Designing a minibinder for a bacterial addiction module antidote protein

Target sequence: MNKSNPLACAPFDASNYLDSEDTIAEYLAAALENPDPEAFLVAIRDVAKARGKITDNLYKELKPGAQPRFETVRQMIAALGVRFNVVTAQQSHA

Starting binder: MTIKEFFKELKKLIEKTDVEPISLTLEKIEDSSENVVKVILKDRKSEGKLYVPVFTLENLIRLYERGSEKGKEIAKKFVKKMIEQLLELQ

Structure prediction before any mutation:
Amino acid sequence: MNKSNPLACAPFDASNYLDSEDTIAEYLAAALENPDPEAFLVAIRDVAKARGKITDNLYKELKPGAQPRFETVRQMIAALGVRFNVVTAQQSHA
Amino acid sequence: MTIKEFFKELKKLIEKTDVEPISLTLEKIEDSSENVVKVILKDRKSEGKLYVPVFTLENLIRLYERGSEKGKEIAKKFVKKMIEQLLELQ
């Protein structure tokens, strides 16, 4: 069971600090580098909260342990006003 | 990234802030559907406790290690705010 302490323990909410488009882009890009795809879903949730765009449908697709299809992830990102850019790895790494 | 590796990176980020805690402890909460880590910060007066989603912590450390210069500053900002929040909960 999760452990909570209503007197002294609070959740850290990253959405409070996602306060610019550049910050959001950097945060999402870093989350994509985690080999566990749930890391990116958590980042999407943080961004959606920061933009005030949490909906019932988005919330269901972002539950812990969810495994949305790539099509669903693409739709989530588009709904948040975010677009992916693709670059090859050969340019910035040796 | 393991929790132990993340703990090392978190300590490095704290050393780059102006906060000087007496101790910092990470405790993974087993069997939690929220997949969270409890971060415990102690100073001489009291103890602050904060639940942080594991992937949020991992995203912040990756932002620091692999981001642009702006990304590194953003990651340091988040860690500083996390520490300040822990101190205020005391």

Every structure here, and every gain, loss or tie in binding, is computed rather than measured.

1. Problem: Are the binder mutations E30M, K49W and L63R predicted to help binding, hinder it, or neither? Solution: They hinder it greatly, and the starting binder remains the running best. L63 in helix 2 had packed against target E26 and A30, and K49 in strand 3 against target C9, while loop residue E30 had no steady contact. The new complex cannot be modelled reliably, so the cause stays open.

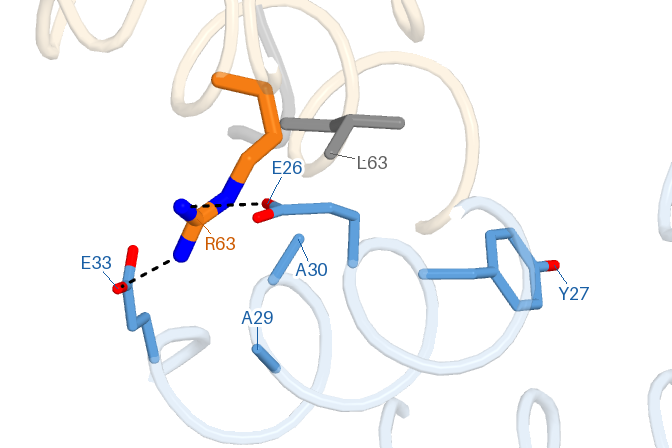
Binder mutation L63R near target E26, A30 and E33, with the old side chain gray, the new one orange and target residues blue. Throughout, dashed lines are the polar contacts of just the one model drawn; the text follows the consensus of the predictions, so the two can differ.

2. Problem: After F55I, R62S and M82T, does predicted binding go down? Solution: Yes, steeply, and no dependable pose emerges. In helix 2, F55 had covered target D36, E38, A39 and V42, and R62 had lain against target A30, E33 and N34. M82 in helix 3 had touched target F12. All three replacements are smaller and may leave gaps.

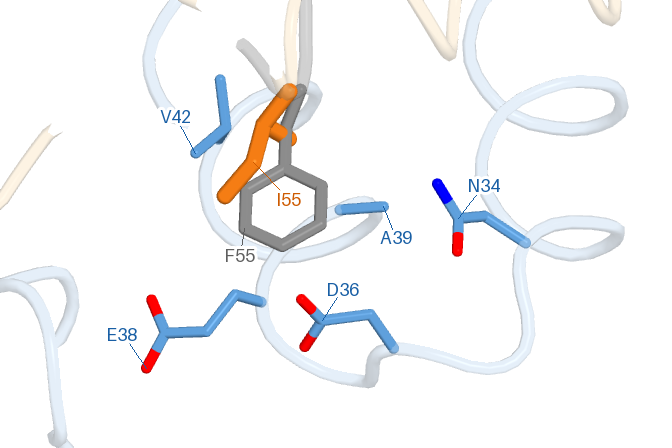
F55I beside target D36, E38, A39 and V42.

3. Problem: Do V52F, N59Q, I74L and L89S weaken predicted binding? Solution: Yes, they do. F52 still meets target F12, and L74 trades target E26 for Y27. The longer Q59 hydrogen-bonds to the backbone of target Y27 and A31 instead of A39. S89 lets go of target A10, as does binder strand 3, which suggests a looser hold on that loop.

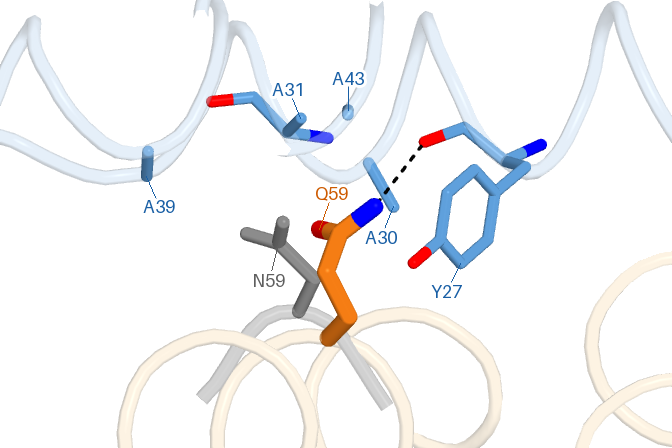
N59Q among target Y27, A31 and A39.

4. Problem: Is predicted binding better after K49R, L63R, R66Y and F78L, or not? Solution: It is far worse, with no trustworthy placement of the binder. Tyrosine cannot reproduce R66's salt bridge to target E33, and leucine offers less surface than F78 did to target Y17, L18 and Y27. L63R recurs from design 1, so charge may fit poorly there, though it is never tested alone.

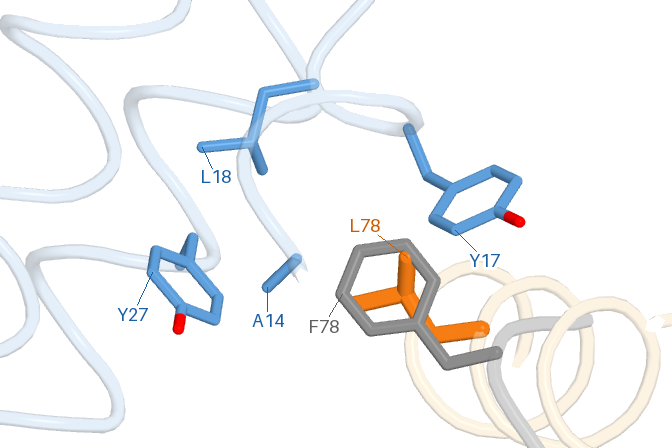
F78L near target Y17, L18 and Y27.

5. Problem: What is the predicted verdict on K49F and I74K: a help, a hindrance, or neither? Solution: Neither, really, so the starting binder stays. F49 packs against target L7 and C9 and pairs its backbone with A8 and A10. K74 exchanges packing on target T23 and E26 for a salt bridge to E26, while binder K70 loses its bridge to target D22. Gains and losses may cancel.

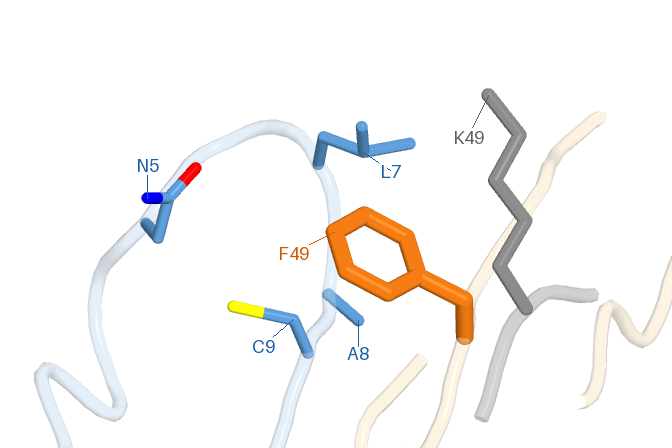
K49F alongside target L7, A8 and C9.

6. Problem: With G48R, V52I, F55L and V79L, does predicted binding fall? Solution: No, it rises, and all four mutations enter the running best. I52 stays on target F12, and L55 retains target E38, A39 and V42 while releasing D36. Neither R48 nor L79 touches the target steadily. Binder N59 and L60 gain packing on target A39 and Y27 respectively, so helix 2 may sit more snugly, but no single mutation can be credited.

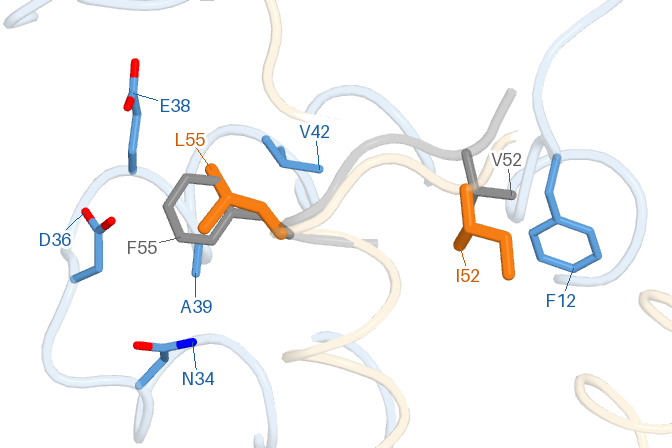
F55L and V52I with target F12, E38, A39 and V42.

7. Problem: Are F78L and K81Y expected to weaken binding? Solution: Yes. In the running best, F78 reaches target F12, A14, Y17 and L18, whereas L78 reaches only Y17. Y81 simply packs on target Y17 as the lysine did. Helix 3 may lose hydrophobic coverage with nothing to replace it.

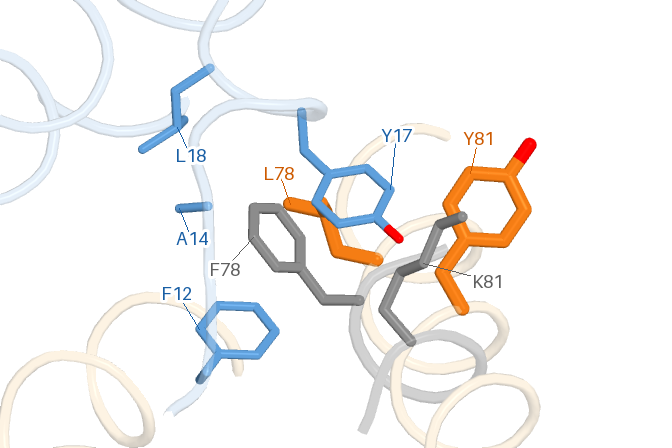
F78L and K81Y near target F12, A14, Y17 and L18.

8. Problem: Does modelled binding improve after P53S and I74F, or not? Solution: No, it worsens. P53 in strand 3 had rested on target P11, while serine only grazes target V42 and R45. The bulkier F74 keeps target T23 and turns from E26 toward Y17 and L18. Binder R66 also loses its salt bridges to target E26 and E33, a plausible cost.

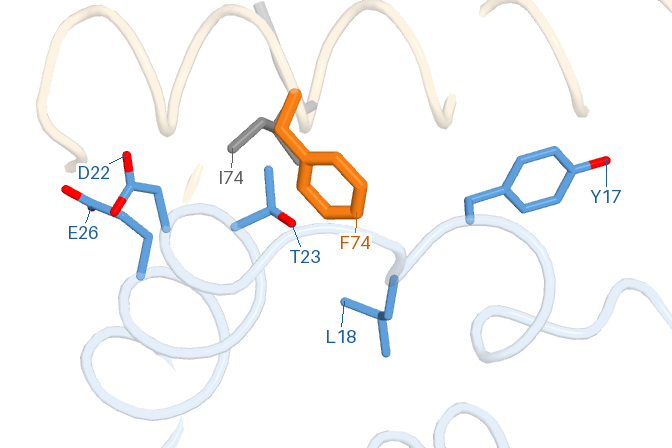
I74F among target Y17, L18, T23 and E26.

9. Problem: How do L26I, G71D and L87E affect predicted binding: help, hindrance, or neither? Solution: They are a hindrance. Binder positions 26 and 87 have no steady target contact before or after. G71 in helix 3 only brushed target E26, and aspartate puts a negative charge beside that glutamate. Repulsion is a reasonable inference, though the other mutations could affect the fold.

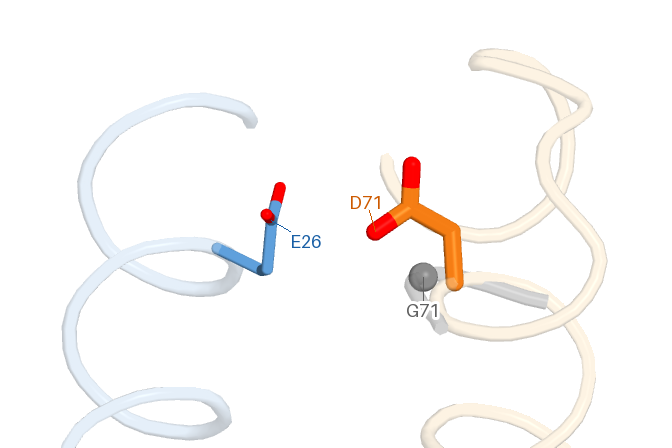
G71D next to target E26.

10. Problem: After A75F, F78K and M82E, is binding predicted to drop? Solution: No, it goes up instead, and this design becomes the running best. The pose shifts and helix 3 gathers around target Y17. F75 packs against it, which alanine did not, and E82 hydrogen-bonds to it where methionine had touched target F12. K78 gives up the phenylalanine's broad packing but keeps target Y17, hydrogen-bonds to the backbone of N16 and forms a salt bridge with D19. Binder T56 also gains a hydrogen bond to target D46. Unlike in design 7, polar bonds replace F78's lost contacts, which may explain why this combination pays.

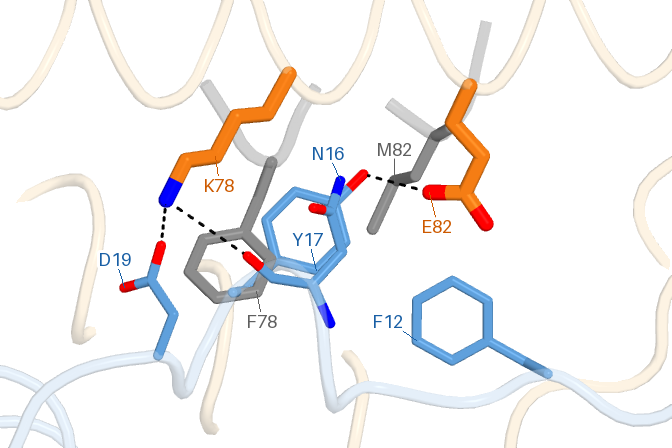
F78K and M82E with target F12, N16, Y17 and D19, the old binder laid onto the new pose.

11. Problem: Do I29D and K72R weaken computed binding? Solution: No, they strengthen it, and both join the running best. Neither position 29 in strand 1 nor position 72 in helix 3 has a steady target contact, before or after. The contacts do not explain this gain.

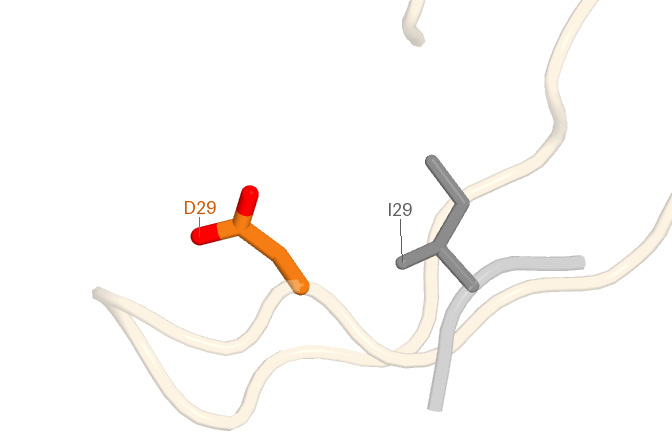
I29D, the old binder laid onto the new pose, with no target residue near enough to draw.

12. Problem: Is binding predicted to be better after I52M, L60A, R66I and L79M? Solution: No, it is much worse. L60 had packed against target F12, Y17 and Y27, while alanine scarcely reaches the tyrosines. I66 keeps target A30 but cannot form the salt bridges to E26 and E33. M52 stays on target F12, and M79 moves there from Y17. Losing both hydrophobic filling and charge pairing probably accounts for the drop.

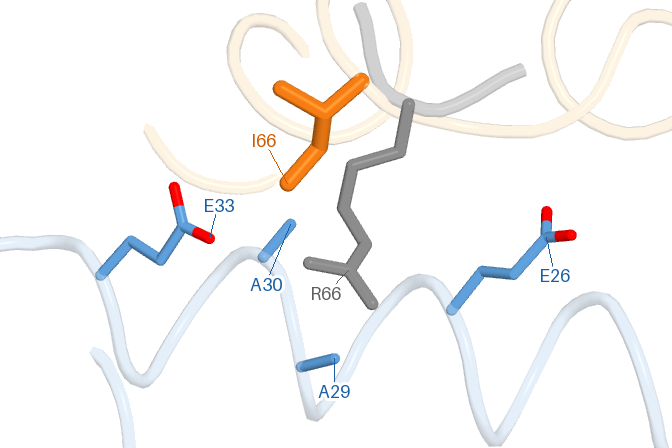
R66I facing target E26, A30 and E33.

13. Problem: Should T56V and L86I be expected to help, hinder, or do neither? Solution: They hinder binding. T56 in helix 2 packs on target F12 and D46 and hydrogen-bonds to D46. Valine is similar in shape but lacks the hydroxyl, and makes only glancing contacts. I86 loses a faint touch on target A10. Position 56 seems the likelier cause.

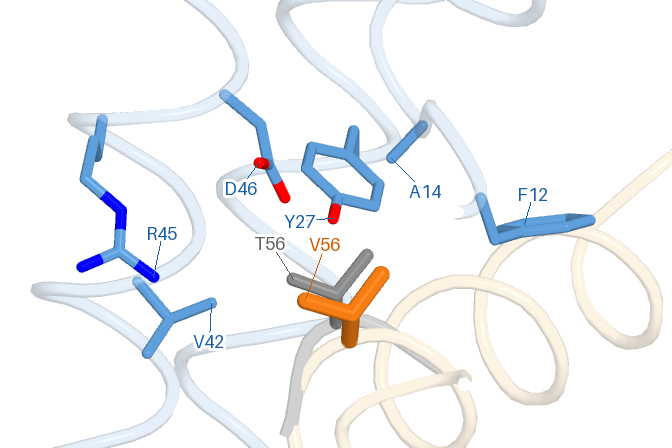
T56V near target F12, V42 and D46.

14. Problem: Following E34D and L86T, does modelled binding go down? Solution: Yes, it does. Binder E34 in strand 2 forms a salt bridge with target R45 and packs on P64. Aspartate keeps the charge but loses the bridge, apparently because it is one carbon shorter. T86 skims target A10 much as leucine did.

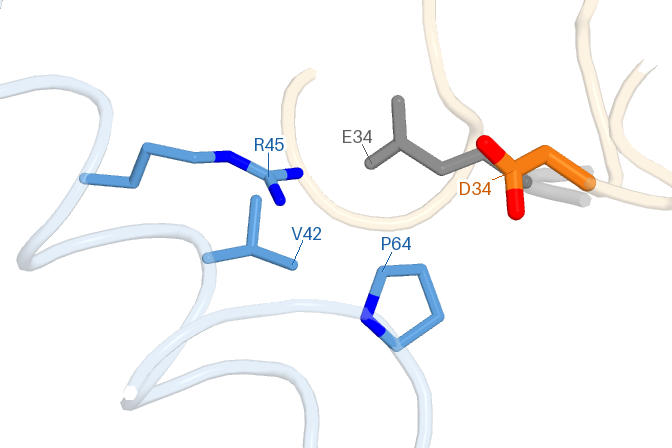
E34D with target R45 and P64.

15. Problem: Do N59R, R62I and K78A weaken predicted binding? Solution: Yes, severely, and the binder's position becomes uncertain. N59 had fitted against target Y27 and A31 and bonded to the backbone of A39, a space that may be too tight for arginine. R62 had packed on target A30 and N34. Alanine cannot supply K78's side-chain bonds to target N16 and D19.

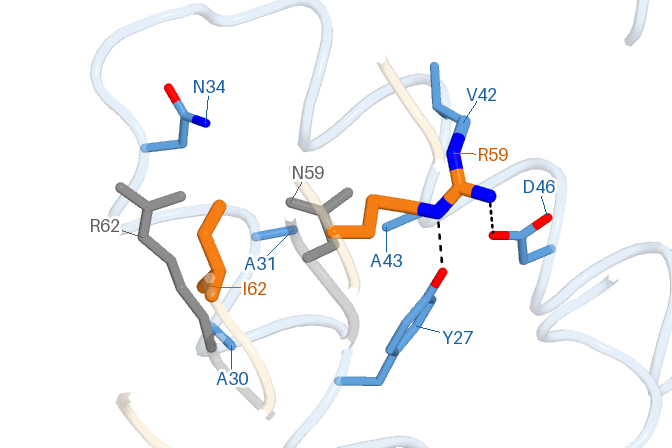
N59R and R62I near target Y27, A30, A31 and N34.

16. Problem: Is computed binding better with T56N and E82W, or not? Solution: It is far worse. N56 still hydrogen-bonds to target D46 but loses threonine's packing, so that bond alone does not seem sufficient. W82 rests on target F12 instead of bonding to Y17. Binder K78 also loses its bond to target N16, and L79 its packing on target Y17, suggesting that helix 3 is unsettled.

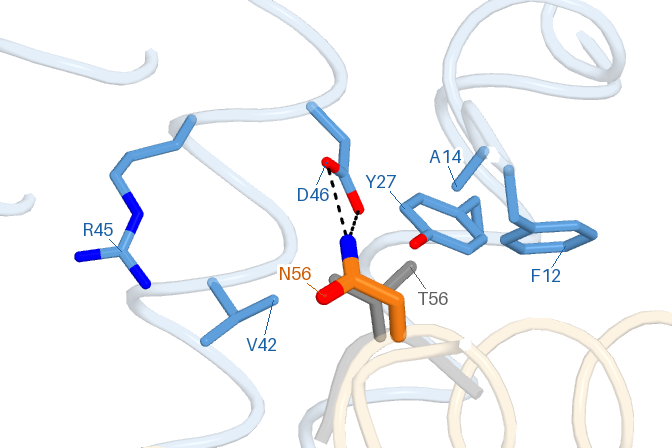
T56N near target F12 and D46.

17. Problem: What is the predicted effect of E47V and Y51T: help, hindrance, or neither? Solution: A hindrance. In strand 3, V47 gains a light touch on target P6, while T51 keeps target C9 and adds backbone hydrogen bonds to A10 and F12. Binder R66 and L79 lose packing on target A29 and Y17 respectively. These mixed changes do not clearly explain the result.

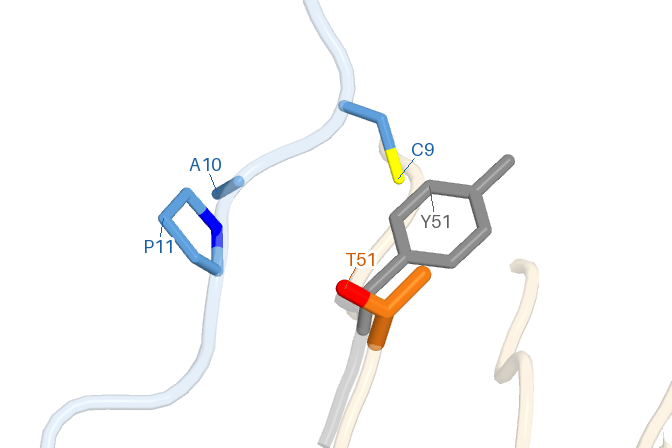
Y51T beside target C9, A10 and P11.

18. Problem: After R62M, K78G and L79M, does predicted binding decline? Solution: Yes. M62 preserves packing on target A30 and N34 and adds E33. G78, however, loses the lysine's bonds to target N16 and D19, and glycine tends to destabilize helices. M79 keeps a backbone bond to target Y17 but no longer packs on it. A weaker grip by helix 3 is a likely explanation.

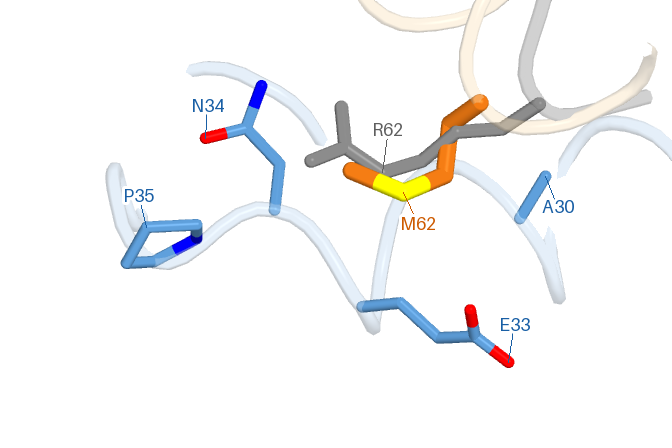
R62M along target A30, E33 and N34.

19. Problem: Are D18K and T56V predicted to weaken binding? Solution: Yes, greatly. V56 packs on target V42 but again lacks threonine's hold on F12 and D46. Binder loop position 18 has no steady target contact with either charge, so the contacts do not explain why the drop exceeds that of design 13.

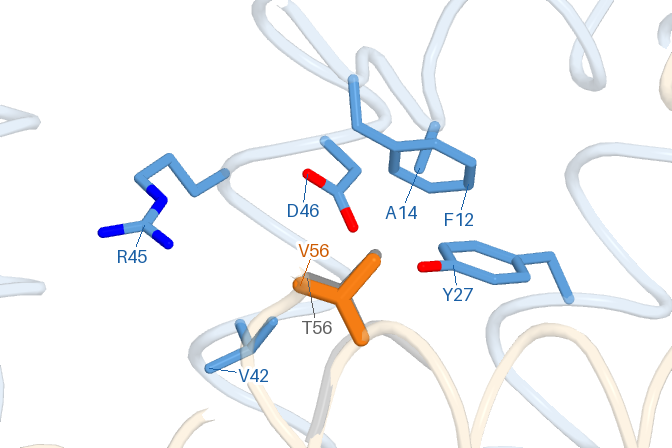
T56V among target F12, V42 and D46.

The overall best is design 11, which carries the mutations of designs 6, 10 and 11. Its modelled interface is confident, and it is predicted to bind far better than the starting binder.

Final binder: MTIKEFFKELKKLIEKTDVEPISLTLEKDEDSSENVVKVILKDRKSERKLYIPVLTLENLIRLYERGSEKGREIFKKKLKKEIEQLLELQ

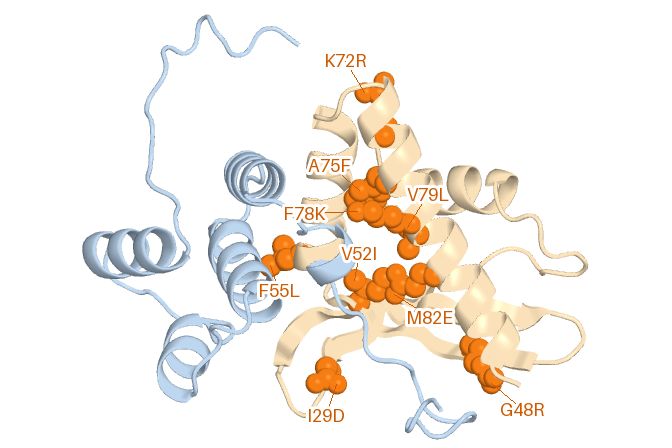
The final complex, with the target pale blue, the binder pale orange and side chains that differ from the start as orange spheres.

The predictions favor a hydrophobic center: binder L50, I52 and L60 on target F12, with L60 also reaching Y17 and Y27, L55 on target A39 and V42, and L63 on target T23 and Y27. Around target Y17 they favor a mixture of packing from F75 and L79, a hydrogen bond from E82, and K78 reaching on to target N16 and D19.

They also favor polar side chains that fit their partners: T56 for both packing and bonding with target D46, compact N59 for the backbone of target A39, R66 for target E26 and E33, and the longer acid E34 for target R45. Because mutations came in groups, these preferences are inferences. The predictions argue against arginine at binder positions 59 and 63, an acid at 71, a shorter acid at 34, losing the positive charge at 66, replacing T56 with valine or asparagine, and trimming 60 or 78 to a tiny side chain.